Single-residue replacements in a minibinder against Wolbachia FabZ

The target was 3-hydroxyacyl-[acyl-carrier-protein] dehydratase FabZ from Wolbachia pipientis subsp. Culex pipiens.

Target sequence: MQCNINDIIKILPHSYPFLLVDRVIECDPGMSIKAIKNVTFNEQFFIGHFPGHPIMPGVLIIESLAQASAICVLGKKTVENKVVYFMSIENAKFRKPVTPGDTLILQSNFEGLRLGVYKFKCVASVGKEEVAGATILAKLQDK

Starting binder sequence: SSPFFDDLIMVAVMIINAKVRKDEIDLTPEELAPQLGVPVEAVELGLKLLREGYSPEETIERVIEYFRNN

Here is the predicted structure of the unmutated complex.
Amino acid sequence: MQCNINDIIKILPHSYPFLLVDRVIECDPGMSIKAIKNVTFNEQFFIGHFPGHPIMPGVLIIESLAQASAICVLGKKTVENKVVYFMSIENAKFRKPVTPGDTLILQSNFEGLRLGVYKFKCVASVGKEEVAGATILAKLQDK
Amino acid sequence: SSPFFDDLIMVAVMIINAKVRKDEIDLTPEELAPQLGVPVEAVELGLKLLREGYSPEETIERVIEYFRNN
């Protein structure tokens, strides 16, 4: 399964400027996803972060991984009456700064489902190097 | 503050809460805040409230309100 931005807009409830996934390269619905976020100098989140030294905030790297995980759970089919509720972000780590010109590769892998809660192991990479990671717990809820 | 800032606070508090629940805070607020990309005051207040027993939801609301009033 591959998605362009027009497909992603139909899957996720997020909108500009908080939609942080540009493209899905590969997705096995409910099991794994590989997606892209291009990081450009024009992003609003560089305002004040930091003067003369733009670095993508770590919380937004994690949010990108969470959104990729949500696409994985929701799949290609539009689920208009469902939203993904993020319950926990565990073991978050930030290994390298992310700067304008970087392309984030967002990878989330399903690890289990207990009591309606999906568990994903998530890694964000630039080139061959991991820049951030976390375990994300999420569930589907009716609107 | 803007809805975008509110969402940054939400994610930051969720990360902090998981670390507090596991007793895994090993960075100072001054070290953690730049990694998260939020003001140090957000981390300081978030930690204080979570350690005092406020829920993540209540903590998010109070941190956002702090920045609306300051």

The structures, and whether each replacement strengthened, weakened or maintained binding, were computed rather than measured.

1. The first replacement was E to T at position 24, in a binder loop where glutamate only grazed target N91. It was computed to be neutral, and the starting design remained the baseline. Threonine made no persistent target contact, suggesting that this position contributed little.

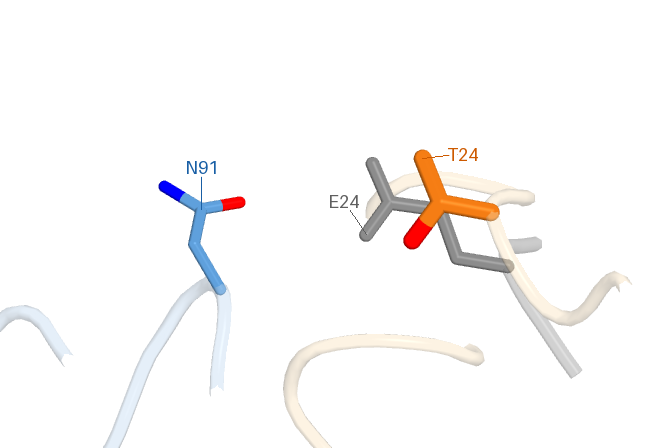
E to T at position 24 near target N91, with the old side chain gray, the new one orange and the target blue. These views use one predicted model apiece and draw its polar contacts as dashes; some don't hold up in repeat predictions, and the text doesn't count them.

2. In the binder's first helix, I to T at position 15 altered a residue that lay against target I89 and A92. The replacement was predicted to diminish binding and was not kept. No reliable bound structure was obtained, but the smaller, polar threonine probably suited this nonpolar patch less well.

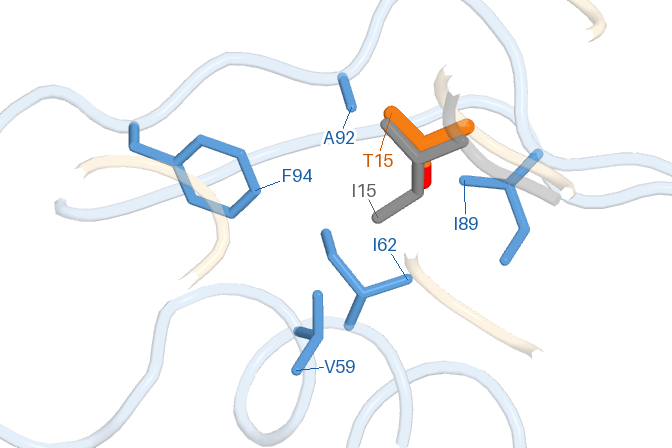
I to T at position 15, with target V59, I62, I89, A92 and F94.

3. G to N at position 37 added a side chain to a binder loop that brushed target H49, P57 and G58. This was predicted to destabilize the complex greatly and was discarded. The variant could not be placed with confidence; the loop may have needed glycine's small size or unusual backbone freedom.

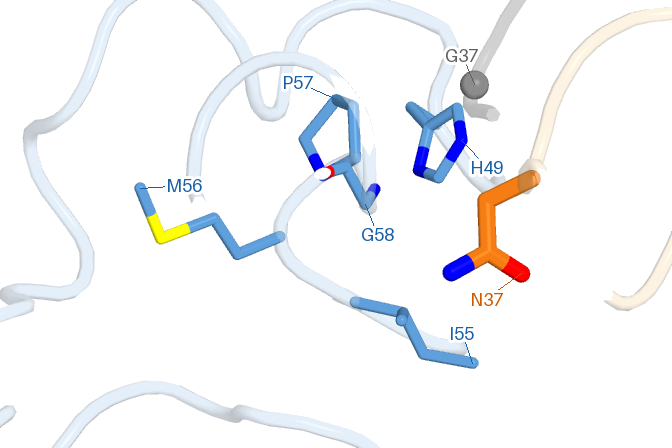
G to N at position 37, near target H49, P57 and G58.

4. The next step, F to Q at position 4, removed a first-helix ring that contacted target P17, F18, F45 and L60. Predicted binding was about the same, and the baseline stood. Glutamine retained only the contact with target F18, implying that the ring's broader packing was dispensable.

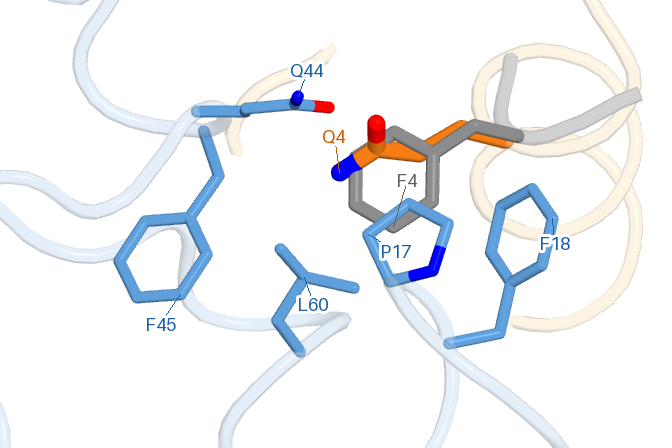
F to Q at position 4, among target P17, F18, F45 and L60.

5. F to Y at position 4 added a hydroxyl to the same ring, beside target P17, F18, F45 and L60. The replacement was computed to be neutral and was not adopted. Tyrosine likewise met only target F18, so preserving aromatic character offered no evident advantage over glutamine.

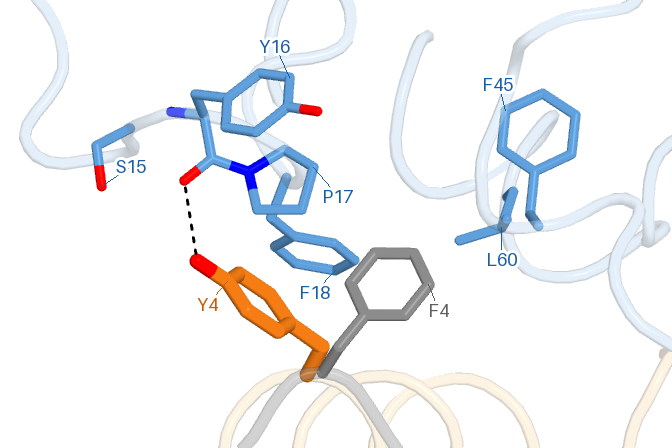
F to Y at position 4, with target P17, F18, F45 and L60.

6. M to R at position 14 put a charge in the first helix, where methionine lay along target strand residues F86, M87, S88 and I89. The variant was predicted to bind about as tightly, leaving the baseline unchanged. Arginine packed against target I89 and hydrogen-bonded to Y85 and the M87 backbone, perhaps offsetting lost packing with polar interactions.

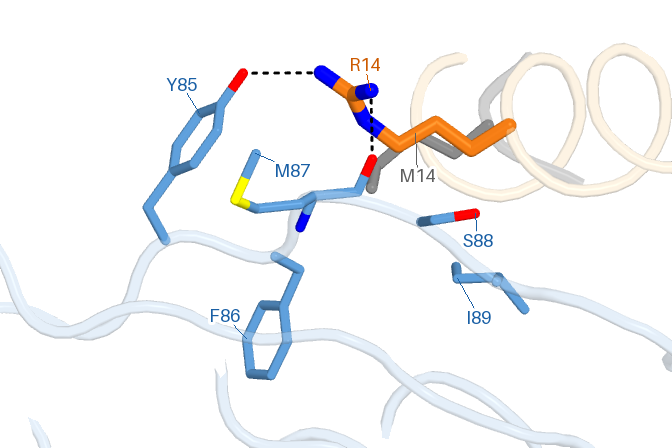
M to R at position 14, alongside target Y85 through I89.

7. D to T at position 7 replaced a first-helix aspartate that rested against target F18. This was predicted to boost binding, and the variant became the baseline. Threonine contacted target E63 instead. Removing a negative charge near that glutamate plausibly relieved electrostatic repulsion.

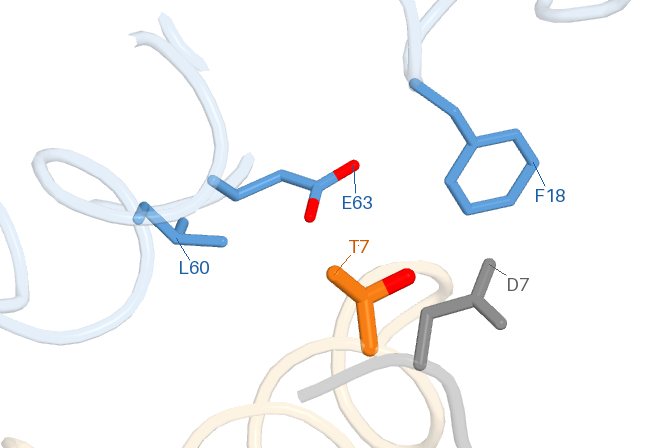
D to T at position 7, with target F18, L60 and E63.

8. In the second helix, L to V at position 36 shortened a residue that packed against target V59 and F94 and formed backbone-to-backbone hydrogen bonds with G58 and V59. The replacement was computed to be unfavorable and was dropped. Valine kept all these partners, so the contacts alone did not explain the result. Its shorter, beta-branched side chain may have fitted less snugly.

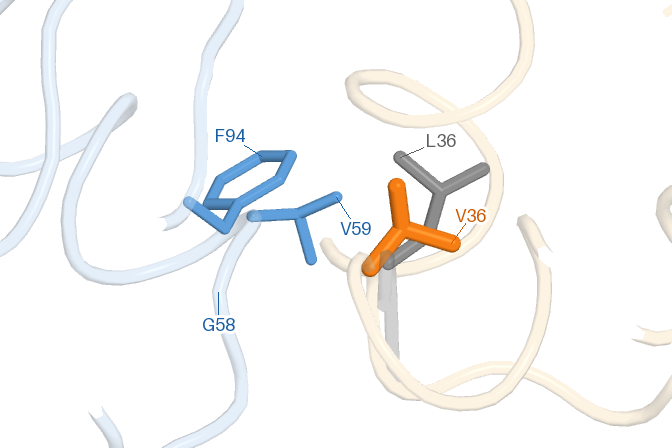
L to V at position 36, beside target G58, V59 and F94.

9. G to I at position 37 placed a bulky hydrophobic residue where the loop glycine lightly touched target H49 and P57. The variant was predicted to bind far more weakly, so glycine stayed. No dependable binding arrangement emerged. Since polar asparagine had fared similarly, limited space or backbone geometry seemed a likelier cause than polarity.

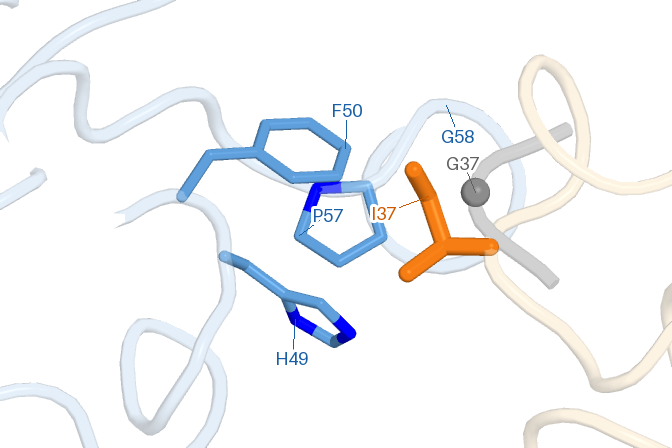
G to I at position 37, near target H49, F50, P57 and G58.

10. L to H at position 36 exchanged the leucine lying against target V59 and F94 for a polar ring. This was computed to be strongly unfavorable and was rejected. The binder's placement became uncertain. Together with the valine result, this suggested a need for both leucine's shape and its hydrophobicity.

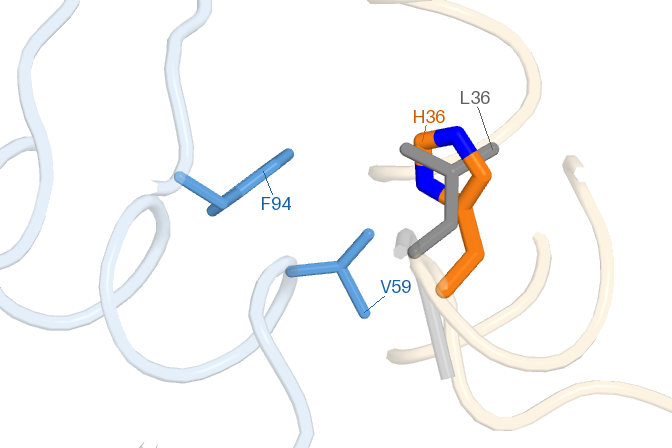
L to H at position 36, with target V59 and F94.

11. In the fourth helix, E to Y at position 57 replaced a glutamate hydrogen-bonded to target Y85. Predicted binding changed little, and the baseline was retained. Tyrosine packed against target Y85 and hydrogen-bonded to the F86 backbone, while binder M14 lost contact with target S88. These gains and losses may have cancelled.

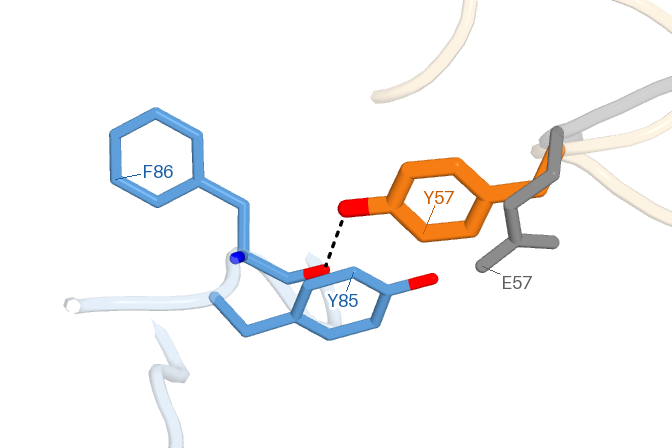
E to Y at position 57, beside target Y85 and F86.

12. K to R at position 22 kept the positive charge of a first-helix residue that formed a salt bridge with target E90. The computed effect was neutral, so lysine remained. Arginine only skimmed target E90 and N91, suggesting that the bridge added little, as is common for charge pairs exposed to water.

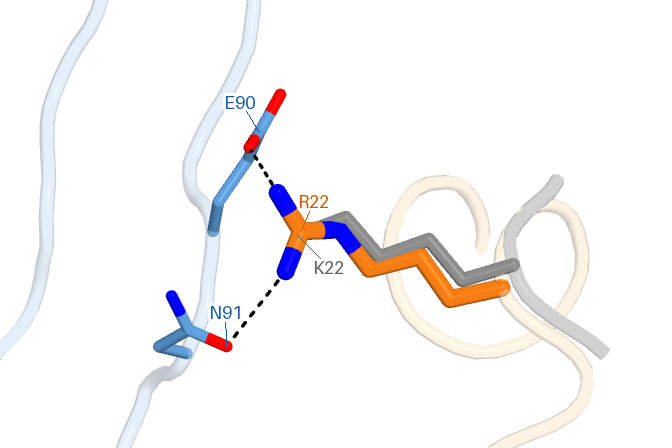
K to R at position 22, near target E90 and N91.

13. L to M at position 8 altered a first-helix residue nestled against target P57, V59 and L60. The variant was predicted to bind far more tightly and became the baseline, with T7 retained. Methionine met the same partners, and binder P3 gained contact with target Q44. The flexible, unbranched side chain may have conformed better to this hydrophobic surface, although the contacts did not clearly explain so large an effect.

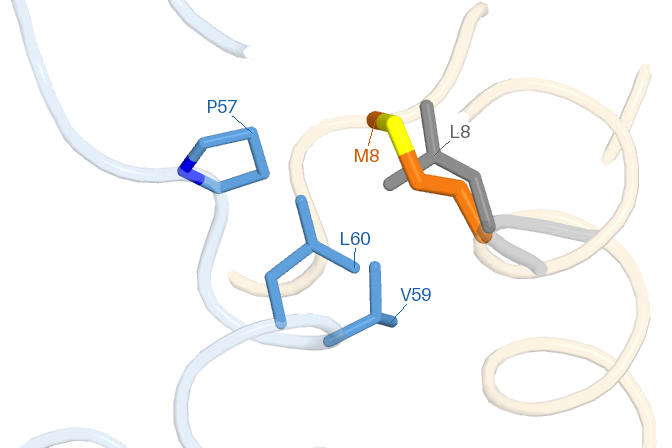
L to M at position 8, with target P57, V59 and L60.

14. P to F at position 34 replaced a second-helix proline that had no lasting target contact. It was computed to be neutral and was not carried forward. Phenylalanine reached target F50 and I55. New hydrogen bonds joined binder K19 to the target A92 backbone, binder K22 to target N91, and the backbones of binder Q35 and target G58, while binder P3 lost target Q44. Additional contacts thus did not ensure tighter predicted binding.

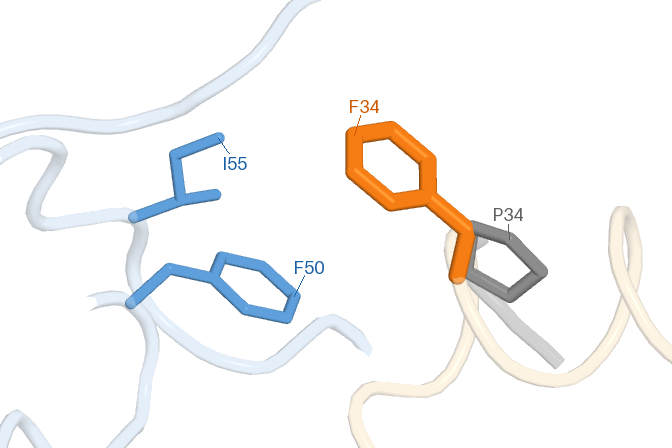
P to F at position 34, near target F50 and I55.

15. F to M at position 4 replaced the ring that now touched target P17, F18, L20, Q44, F45 and L60. The complex was predicted to be about as stable, and the baseline held. Methionine kept target F18 and F45; binder Q35 gained a backbone hydrogen bond with target G58, and binder P3 lost target Q44. Position 4 again appeared tolerant.

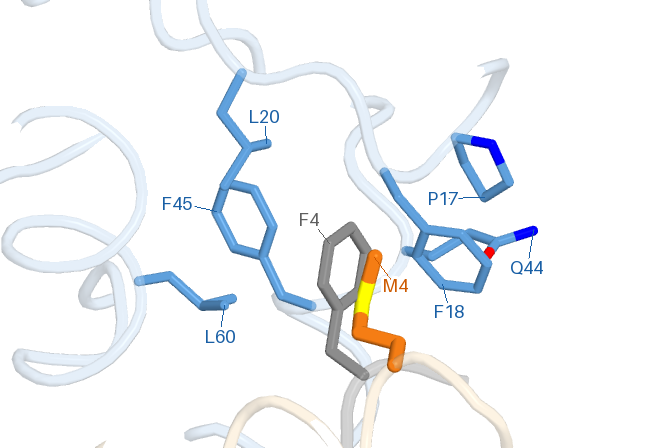
F to M at position 4, among target P17, F18, L20, Q44, F45 and L60.

16. I to M at position 15 substituted an unbranched chain for the isoleucine facing target I89 and A92. This was predicted to diminish binding sharply and was set aside. Methionine kept both partners and also reached target F94, so the contacts did not account for the loss. With threonine also disfavored, the site seemed to require isoleucine's shape as well as its nonpolar character.

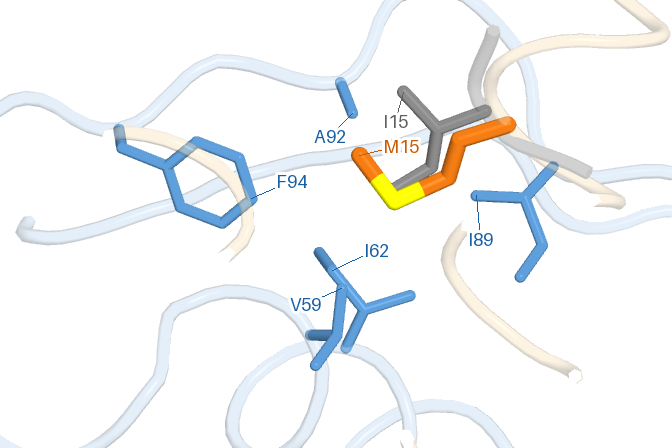
I to M at position 15, with target V59, I62, I89, A92 and F94.

17. I to L at position 16 exchanged isomers at a first-helix site lacking sustained target contact. The replacement was predicted to preserve binding, and the baseline was kept. Leucine also stayed clear of the target, which probably explained the indifference.

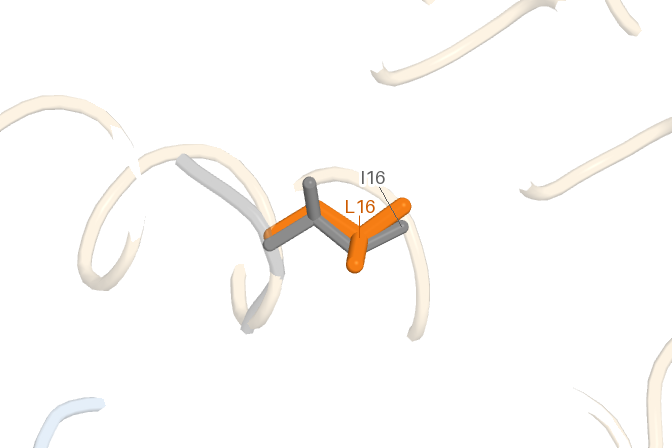
I to L at position 16, with no target residue close enough to be drawn.

18. E to D at position 57 shortened the acidic side chain hydrogen-bonded to target Y85. It was computed to be neither favorable nor unfavorable, and glutamate was retained. Aspartate made only glancing contact with target Y85, suggesting, as tyrosine had, that the original hydrogen bond was not essential.

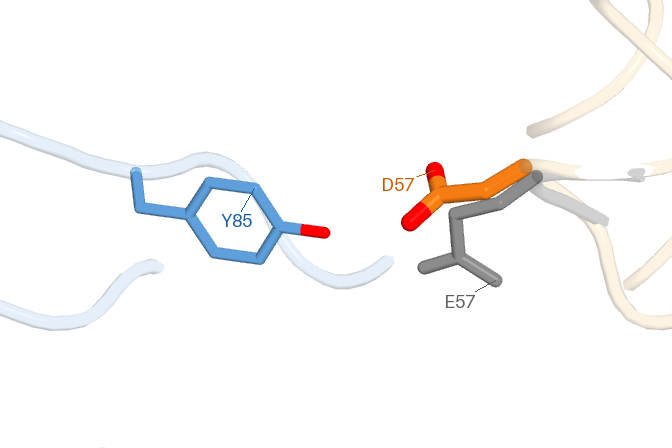
E to D at position 57, beside target Y85.

The highest-ranked design of the series combined D to T at position 7 with L to M at position 8. It was predicted to bind far more tightly than the starting design, and its interface was modelled with confidence.

Final binder sequence: SSPFFDTMIMVAVMIINAKVRKDEIDLTPEELAPQLGVPVEAVELGLKLLREGYSPEETIERVIEYFRNN

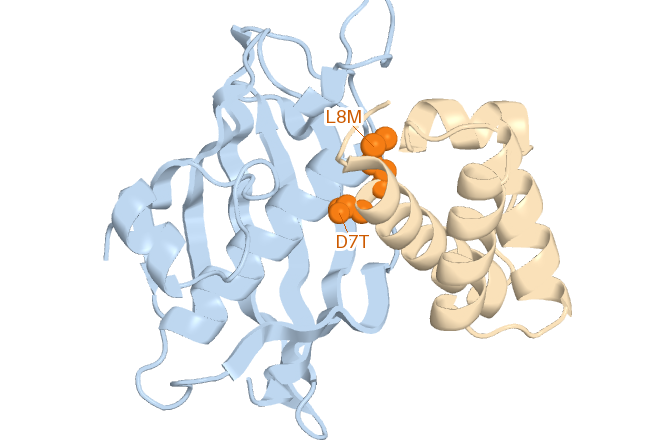
The whole final complex, with the target pale blue, the binder pale orange and the replaced side chains, T7 and M8, as orange spheres.

Overall, the predictions favored closely fitted nonpolar side chains at the heart of the interface: binder M8 against target P57, V59 and L60; binder I15 against target I89 and A92; and binder L36 against target V59 and F94, supported by backbone hydrogen bonds. They also favored glycine at binder position 37, and uncharged threonine over aspartate at position 7, near target E63. Binder V11, A18 and Q35 contacted the target but were never varied, whereas positions 4, 14, 16, 22, 24, 34 and 57 tolerated the replacements tried without predicted benefit. The changes to avoid were larger residues at position 37, polar residues at positions 15 and 36, and even the nonpolar alternatives tried there, methionine and valine respectively. Hydrophobic residues were not interchangeable: methionine was computed to be strongly favorable at position 8 and strongly unfavorable at position 15.